Changing a minibinder against a metal-sensitive transcriptional repressor

The target is a metal-sensitive transcriptional repressor from Chloroflexota.

Target sequence: MSTGVRPLAPERRDEVLRRLRRIEGQVRGIQRMVAEGRDCRDIVHQIAAIRQALASANSVVLECYAQHCLNDAENCRAETINELIELFKDAC

Starting design, the first incumbent: GLLSFVDEIEDEEIRDFVRREATELLRRAKNPGEKRRGFIEFLLKALSFAIDNDFSYSRKKKLRSAVVRVADAVFSQ

This is the structural model for those sequences.
Amino acid sequence: MSTGVRPLAPERRDEVLRRLRRIEGQVRGIQRMVAEGRDCRDIVHQIAAIRQALASANSVVLECYAQHCLNDAENCRAETINELIELFKDAC
Amino acid sequence: GLLSFVDEIEDEEIRDFVRREATELLRRAKNPGEKRRGFIEFLLKALSFAIDNDFSYSRKKKLRSAVVRVADAVFSQ
Repeated sequence: MSTGVRPLAPERRDEVLRRLRRIEGQVRGIQRMVAEGRDCRDIVHQIAAIRQALASANSVVLECYAQHCLNDAENCRAETINELIELFKDAC
Repeated sequence: GLLSFVDEIEDEEIRDFVRREATELLRRAKNPGEKRRGFIEFLLKALSFAIDNDFSYSRKKKLRSAVVRVADAVFSQ
């Protein structure tokens, strides 16, 4: 089992948690909209906003992963590059 | 040029960033190992640029497209 865990630096950890707490609130808001019978169009727009907020939070996490790859220079392999490109497409 | 697509980027800040950083990457990186490390450095700088400047979702998508094209320029040619 690998033990190569690379946690987020404190500042980035706090930023990701802040973004995730905001997203949690947005999800709870959608739950209320559904329960109250709000217009489906309004709900769709709120879901779209959450998708964008998740992509932004993911960008911060990916920054950490990219930095990890640079700090462990022996891990700058071709498969790592392909993985980073695919993750970048999902995060942005 | 290798980065001719950069002239087509309408967002001035993204265009200037990509032109500067991708040009330097292509200038310095001569072998596969240097290309890989250089691209990861470029990607890190692009992410930091978007994060530090609080890019909107729309602006991040534009940067994403440019970054993918830089990867093509570095690794496919």

The structures and the binding verdicts below are all computed predictions; nothing here has been measured, and whether any of these designs really binds is unknown.

1. Q: Leu47 sits in the binder's helix 3. What happens if L47V trims it to a smaller greasy side chain? A: The mutant ranks worse, so the incumbent stays. Leu47 lies against the target's Ser59, Leu62, Glu63 and Phe88; Val47 keeps the last three but loses Ser59. Nearby, the binder's Leu44 picks up the target's Ala66 and its Leu63 picks up Phe88, which does not rescue the ranking. A likely reason is that valine is shorter and fills less of the space.

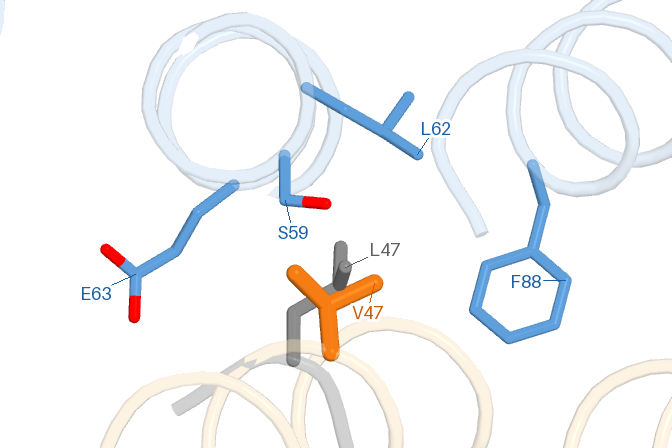
Close-up of L47V, with the old side chain in gray, the new one in orange and the target's Ser59, Leu62, Glu63 and Phe88 in blue. Only one of the repeated predictions is pictured each time, with dashes for its possible hydrogen bonds; the description keeps to bonds found in a majority of the models.

2. Q: Arg36, also in helix 3, carries a positive charge. What does R36Y do by putting an aromatic ring there instead? A: It is expected to be a stronger binder, and it becomes the new incumbent. Arg36 hydrogen-bonds to the backbone of the target's Cys76 and rests on Arg77, Ala78 and Ile81. Tyr36 gives up that hydrogen bond but covers all four residues. The broad ring probably makes better use of this mostly nonpolar patch than the charged chain does.

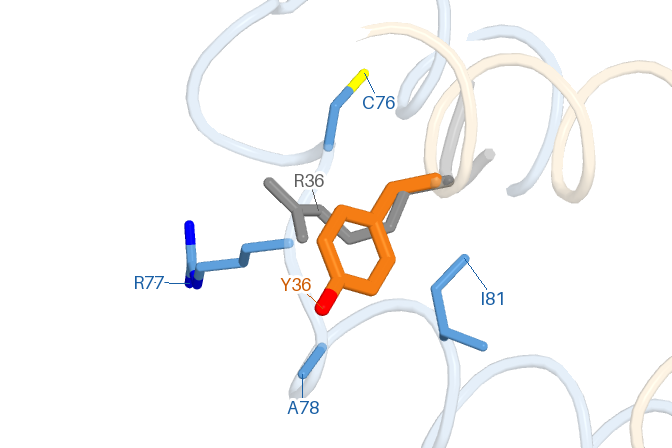
Close-up of R36Y beside the target's Cys76, Arg77, Ala78 and Ile81.

3. Q: Tyr57 is in helix 4. Can a polar side chain without a ring do its job, as in Y57Q? A: The prediction says no: this mutant ranks worse, and the incumbent is kept. Tyr57 lies against the target's Gln52, while Gln57 only grazes it. Losing the flat aromatic surface is the simplest explanation.

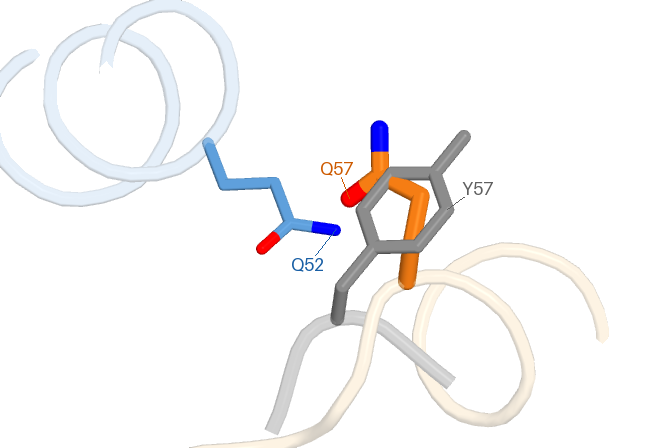
Close-up of Y57Q beside the target's Gln52.

4. Q: Ile51 is a greasy residue in helix 3. What if I51K makes it long and positively charged? A: A weaker binder is expected, and the incumbent stands. Ile51 nestles against the target's Val60 and Glu63; Lys51 loses both and ends up near Arg12, another positive charge. Around it, the binder's Ser48 loses its hydrogen bond to Glu63 and Lys60 loses one to Ser56, though Tyr57 gains contact with Cys92. Repulsion between like charges probably contributes.

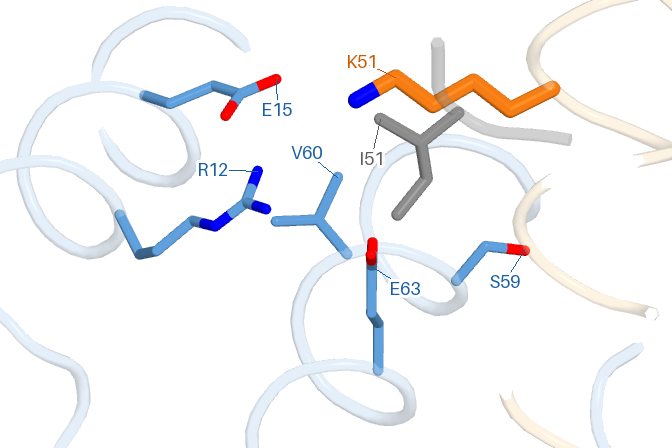
Close-up of I51K beside the target's Arg12, Glu15, Ser59, Val60 and Glu63.

5. Q: Lys60, in helix 4, is charged and flexible. Would the ring of K60Y serve better? A: This mutant ranks worse, so it is not carried forward. Lys60 hydrogen-bonds to the target's Ser56 and touches Cys92. Tyr60 keeps Cys92 and adds Ser59 and Phe88, while the binder's Tyr57 gains a hydrogen bond to the backbone of Cys92. So there is more contact and yet a poorer ranking; the lost lysine hydrogen bond may matter more than the added surface.

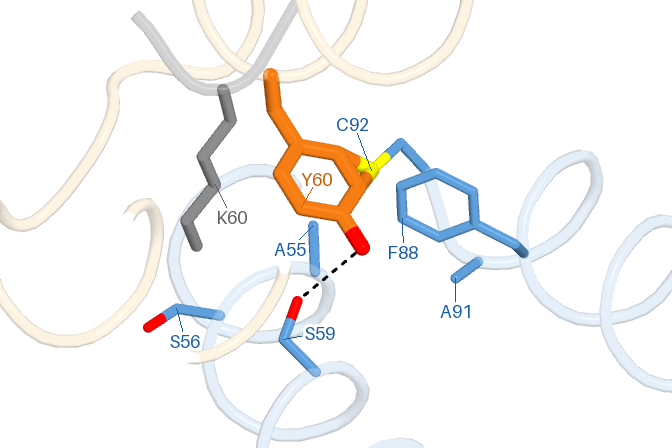
Close-up of K60Y beside the target's Ala55, Ser56, Ser59, Phe88, Ala91 and Cys92.

6. Q: Now three changes arrive together, E41P/L43N in helix 3 and V67I in helix 4. Can the binder absorb them? A: It ranks far worse, and the incumbent remains. Before the changes, Glu41 lies against the target's Leu70, Leu43 against Leu84 and Phe88, and Val67 against Phe88. Afterwards the model cannot settle on a placement, so there are no new contacts to interpret. Proline tends to disrupt a helix, which may be part of the trouble, but nothing here separates the three changes.

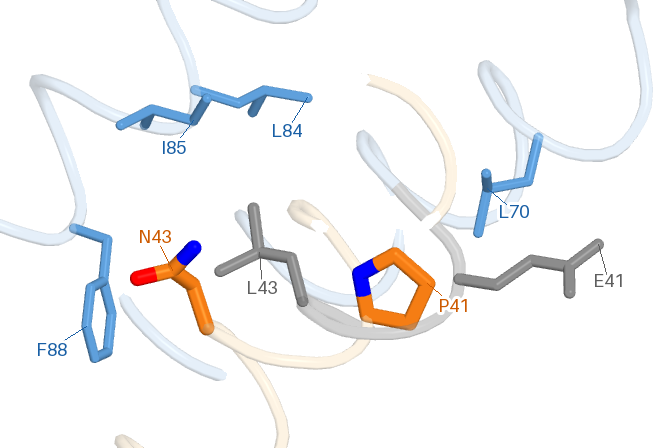
Close-up of L43N and E41P beside the target's Leu70, Leu84, Ile85 and Phe88.

7. Q: Tyrosine replaced arginine at position 36. Does the same swap work next door, as R37Y? A: Here the mutant is expected to be a weaker binder, and the incumbent holds. Arg37 hydrogen-bonds to the backbone of the target's Leu70 and also rests on Leu70 and Cys76. Tyr37 keeps contact with both residues but not the hydrogen bond, and that loss is the likely cause.

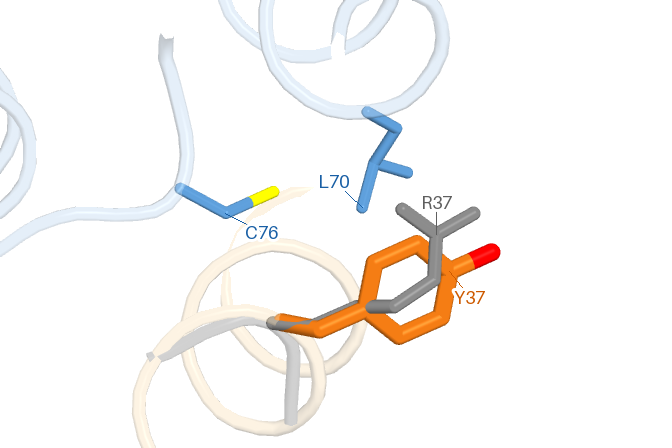
Close-up of R37Y beside the target's Leu70 and Cys76.

8. Q: What about R37F/F39Y/R64E, two changes in helix 3 and a charge reversal in helix 4? A: The mutant ranks far worse, leaving the incumbent in place. In the incumbent, Arg37 holds Leu70 and Cys76, Phe39 lies against the target's Ile81 and Ile85, and Arg64 covers Phe88, Lys89 and Cys92. With all three changed, no reliable placement emerges. A negative Glu64 near the positive Lys89 sounds attractive on paper, so simple charge matching does not explain the result, and the blame cannot be divided.

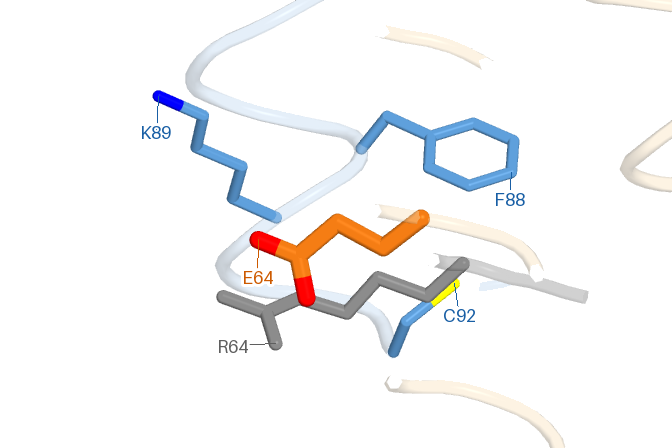
Close-up of R64E beside the target's Phe88, Lys89 and Cys92.

9. Q: Y36V/R37M/Y57H alters two neighbors in helix 3 and one residue in helix 4. How much does that cost? A: A great deal: it ranks far worse, and the incumbent is retained. Val36 keeps the target's Cys76 and Ile81 but loses Arg77 and Ala78. Met37 gains Ala73 yet drops the hydrogen bond to Leu70's backbone, and His57 only brushes Gln52. Elsewhere the binder's Glu41 loses Leu70, and Ile51 loses Val60 and Glu63. Smaller side chains covering less surface may explain part of this, but the changes are not tested apart.

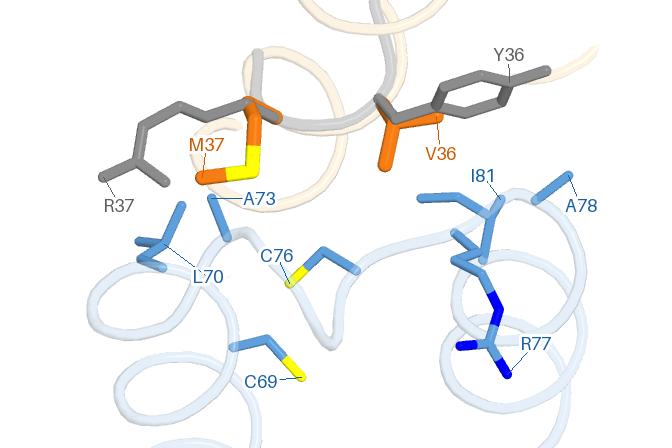
Close-up of Y36V and R37M beside the target's Cys69, Leu70, Ala73, Cys76, Arg77, Ala78 and Ile81.

10. Q: Phe75 is near the end of helix 4. Is a larger aromatic, F75W, an improvement? A: The ranking is worse, and the incumbent stays. Both Phe75 and Trp75 lie against the target's Ile81, so the contacts do not explain the drop. Tryptophan's extra bulk may simply be hard to accommodate.

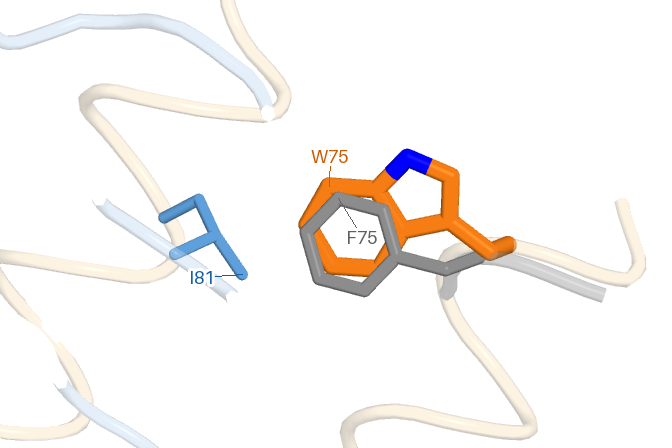
Close-up of F75W beside the target's Ile81.

11. Q: Position 51 has been tried with a charge. What about a much gentler change, I51V? A: Even this one ranks worse, so the incumbent is unchanged. Val51 still meets the target's Val60 and adds Ser59, but it loses Glu63. The binder's Leu44 gains Leu70 without making up the difference. Valine is one carbon shorter than isoleucine, which probably leaves the spot less well filled.

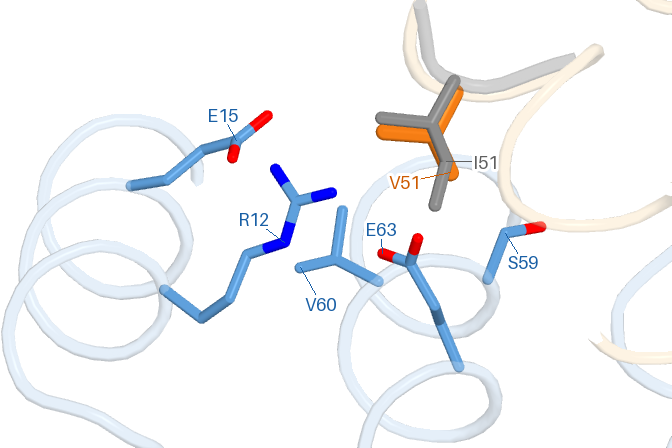
Close-up of I51V beside the target's Arg12, Glu15, Ser59, Val60 and Glu63.

12. Q: S48Y/V68E enlarges a small residue in helix 3 and adds a negative charge in helix 4. Do the two together help? A: The pair is expected to be a weaker binder, and the incumbent survives. That is surprising from the local contacts: Tyr48 keeps the hydrogen bond to the target's Glu63 and adds Ser59, while Glu68 forms a salt bridge with Lys89, which Val68 only lies against. Meanwhile the binder's Arg37 loses Cys76, Ile40 loses Cys69 and Ile51 loses Val60. The bulky tyrosine may disturb its neighbors, but the contacts do not settle it.

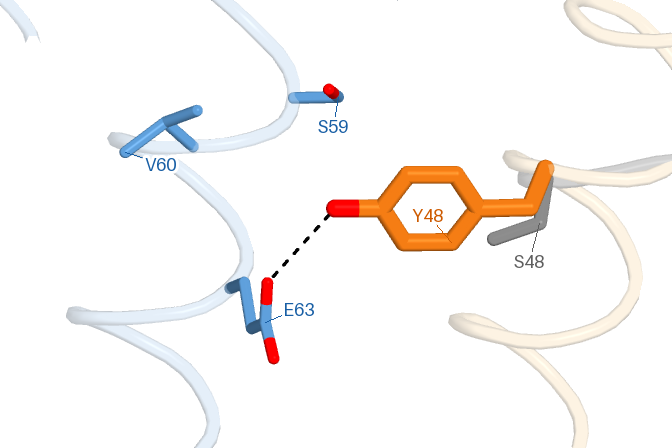
Close-up of S48Y, with the old binder laid onto the new pose, beside the target's Ser59, Val60 and Glu63.

13. Q: F39M/R64L/F75L replaces two aromatic rings and a charge with flexible or greasy chains. Is that a loss or a gain? A: This mutant ranks better and becomes the new incumbent. Met39 keeps the target's Ile81 but leaves Ile85; Leu64 keeps Phe88 and Lys89 but leaves Cys92; Leu75 stays on Ile81. Elsewhere the binder's Leu43 trades Phe88 for Ile81, Ile40 trades Cys69 for Thr80, and Tyr57 reaches Cys92. A greasy Leu64 plausibly suits Phe88 better than a charged chain, but the three changes share the credit.

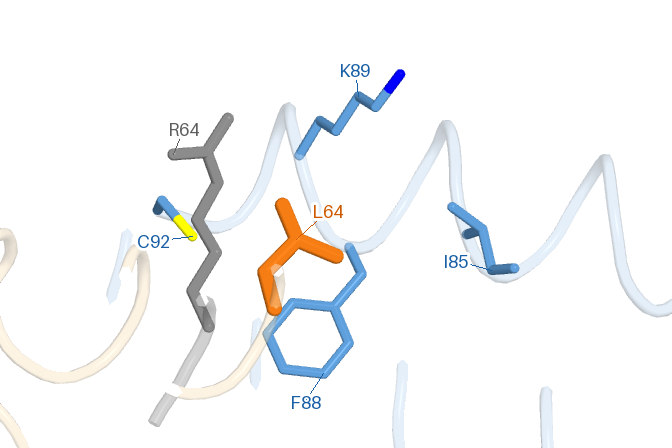
Close-up of R64L beside the target's Ile85, Phe88, Lys89 and Cys92.

14. Q: With this new incumbent, does position 60 now welcome a ring, as K60F? A: No, the mutant ranks worse and is set aside. Lys60 now hydrogen-bonds to the target's Ser59 and to the backbone of Ala91, and touches Cys92. Phe60 lies against Ser59 and Cys92 but makes neither hydrogen bond. Phenylalanine has no polar group to replace them, which is the probable weakness.

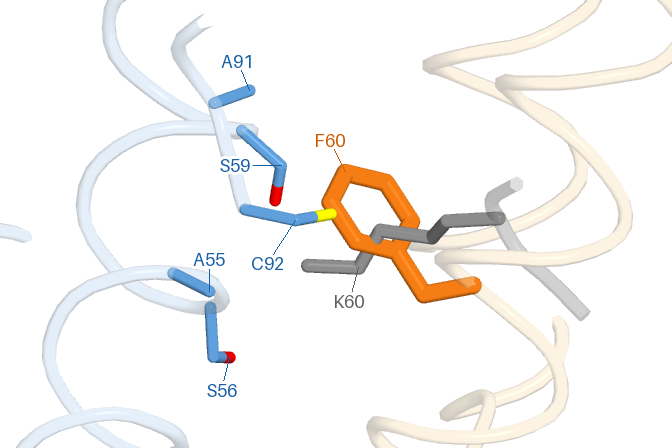
Close-up of K60F beside the target's Ala55, Ser56, Ser59, Ala91 and Cys92.

15. Q: I51Y/L63Q/A71L enlarges position 51 in helix 3 and changes two residues in helix 4. Can the interface adapt? A: It ranks far worse, and the incumbent is kept. Tyr51 leaves the target's Ser59, Val60 and Glu63 and merely skims Glu15 and Arg19. Gln63 loses Phe88, and the binder's Ser48 loses its hydrogen bond to Glu63. Leu71 does settle against Ile85, which Ala71 hardly reaches. Tyr51 may be too large for its site, though the changes are not separated.

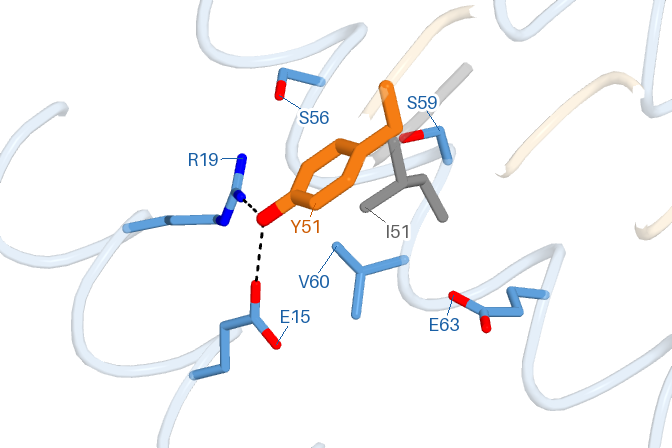
Close-up of I51Y beside the target's Glu15, Arg19, Ser56, Ser59, Val60 and Glu63.

16. Q: Y36P/L75W changes one residue in helix 3 and one in helix 4. Can a gain at one make up for a loss at the other? A: The pair ranks far worse, so the incumbent stays. Pro36 keeps the target's Cys76 and Ile81 but loses Arg77 and Ala78. Trp75 looks busy, touching Ala78, Ile81 and Ile85 and hydrogen-bonding to Asn82, whereas Leu75 meets only Ile81. Losing the ring at position 36 probably hurts, but the share of each change is unknown.

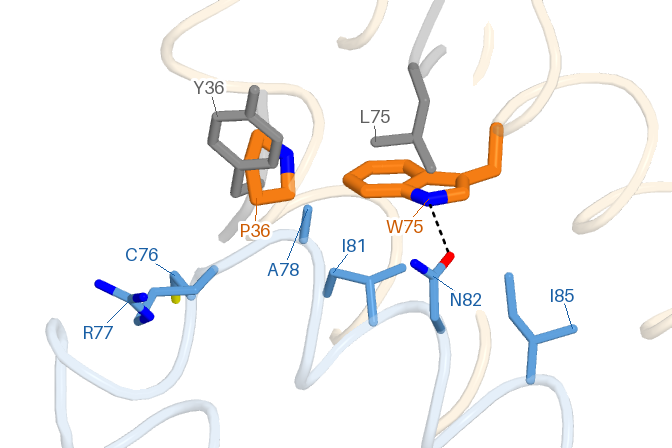
Close-up of Y36P and L75W beside the target's Cys76, Arg77, Ala78, Ile81, Asn82 and Ile85.

17. Q: L44I/V68I is subtle: a reshaped greasy residue in helix 3 and one extra carbon in helix 4. Does it register? A: It does: the mutant is expected to be a stronger binder and takes over as the incumbent. Leu44 meets the target's Glu63, Ala66 and Gln67; Ile44 keeps the last two and exchanges Glu63 for Leu70. Val68 hardly reaches Ile85, while Ile68 rests against it. The added greasy contact is a reasonable explanation, with the credit shared.

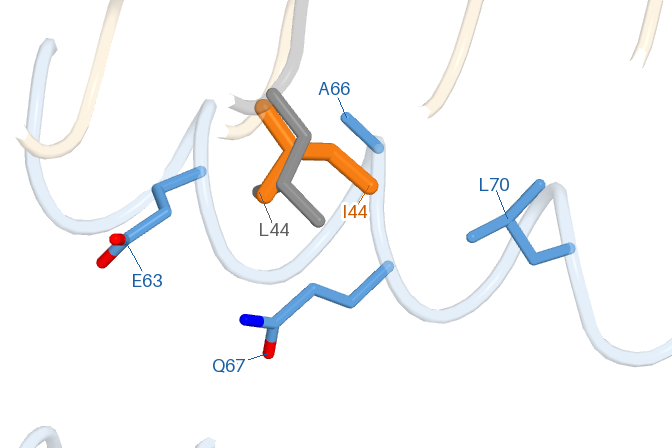
Close-up of L44I beside the target's Glu63, Ala66, Gln67 and Leu70.

18. Q: What if position 60 becomes small but stays polar, as K60S? A: This single change ranks far worse, and the incumbent holds. Ser60 loses the hydrogen bonds to the target's Ser59 and the backbone of Ala91, and only skims Cys92. The binder's Tyr57 gains a hydrogen bond to Cys92's backbone, which is not enough. Serine is probably too short to reach what lysine reaches.

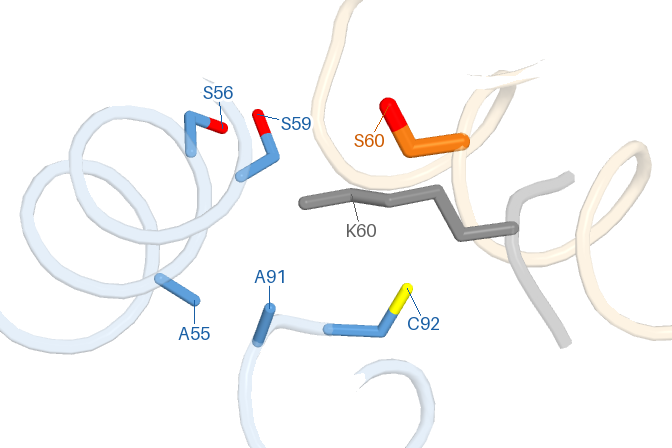
Close-up of K60S beside the target's Ala55, Ser56, Ser59, Ala91 and Cys92.

19. Q: Finally, K30S/G38L/A66G changes one residue in each of helices 2, 3 and 4. Does it matter? A: The mutant ranks level with the incumbent, which is kept. None of the three binder positions touches the target before or after, which fits the flat result. Oddly, the binder's Arg37 loses its contact and hydrogen bond with Leu70, and Ile40 loses Thr80, without a visible penalty.

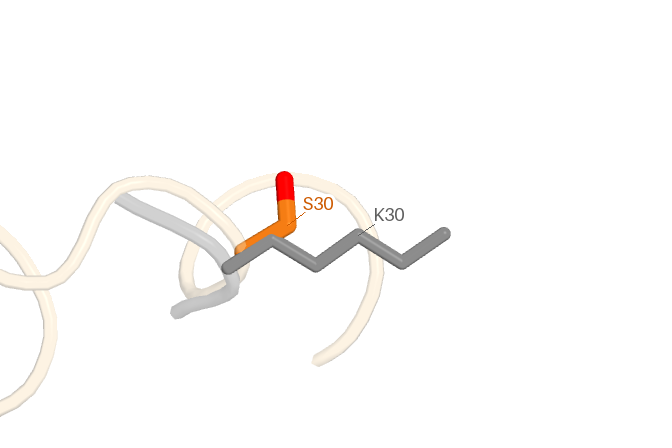
Close-up of K30S, where no target residue is close enough to be drawn.

The overall best is the L44I/V68I mutant, which also carries R36Y and F39M/R64L/F75L. It ranks far better than the starting design.

Final design: GLLSFVDEIEDEEIRDFVRREATELLRRAKNPGEKYRGMIEFLIKALSFAIDNDFSYSRKKKLLSAVIRVADAVLSQ

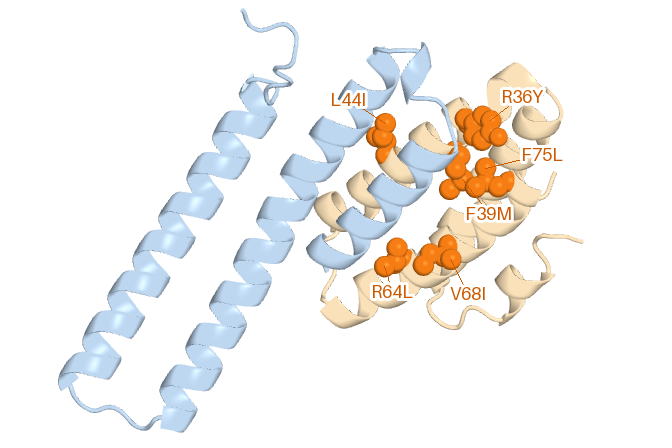
The whole final complex, with the target in pale blue, the binder in pale orange and the side chains that differ from the start as orange spheres.

What does this target want from a binder? The predictions favor two helices, 3 and 4, presenting a mostly greasy face with a few well-placed polar contacts.

In helix 3, position 36 favors the broad ring of tyrosine over arginine, against Cys76, Arg77, Ala78 and Ile81; valine and proline appear only in poorly ranked combinations. Position 47 favors leucine over valine, near Leu62, Glu63 and Phe88. Position 51 favors isoleucine exactly: valine and lysine each rank worse alone, and tyrosine fails in company. Arginine at 37 beats tyrosine, perhaps through its hydrogen bond to Leu70's backbone, although the last mutant loses that bond at no apparent cost.

In helix 4, the clearest lesson is Lys60. Tyrosine, phenylalanine and serine all rank worse as single changes, so a long chain that can hydrogen-bond around Ser56, Ser59 and Ala91 seems to be needed. Tyrosine at 57 is favored over glutamine. Tryptophan at 75 is best avoided, even where it adds contacts.

Other preferences are less certain because the changes came together: methionine at 39, leucine at 64 and 75, and isoleucine at 44 and 68, facing a greasy stretch that includes Leu70, Ile81, Ile85 and Phe88. Proline at 41 and asparagine at 43 belong to a failed combination and carry the same doubt.

The broader caution is that more contacts do not guarantee a better ranking. Filling the greasy sites snugly and keeping Lys60 is what the predictions favor.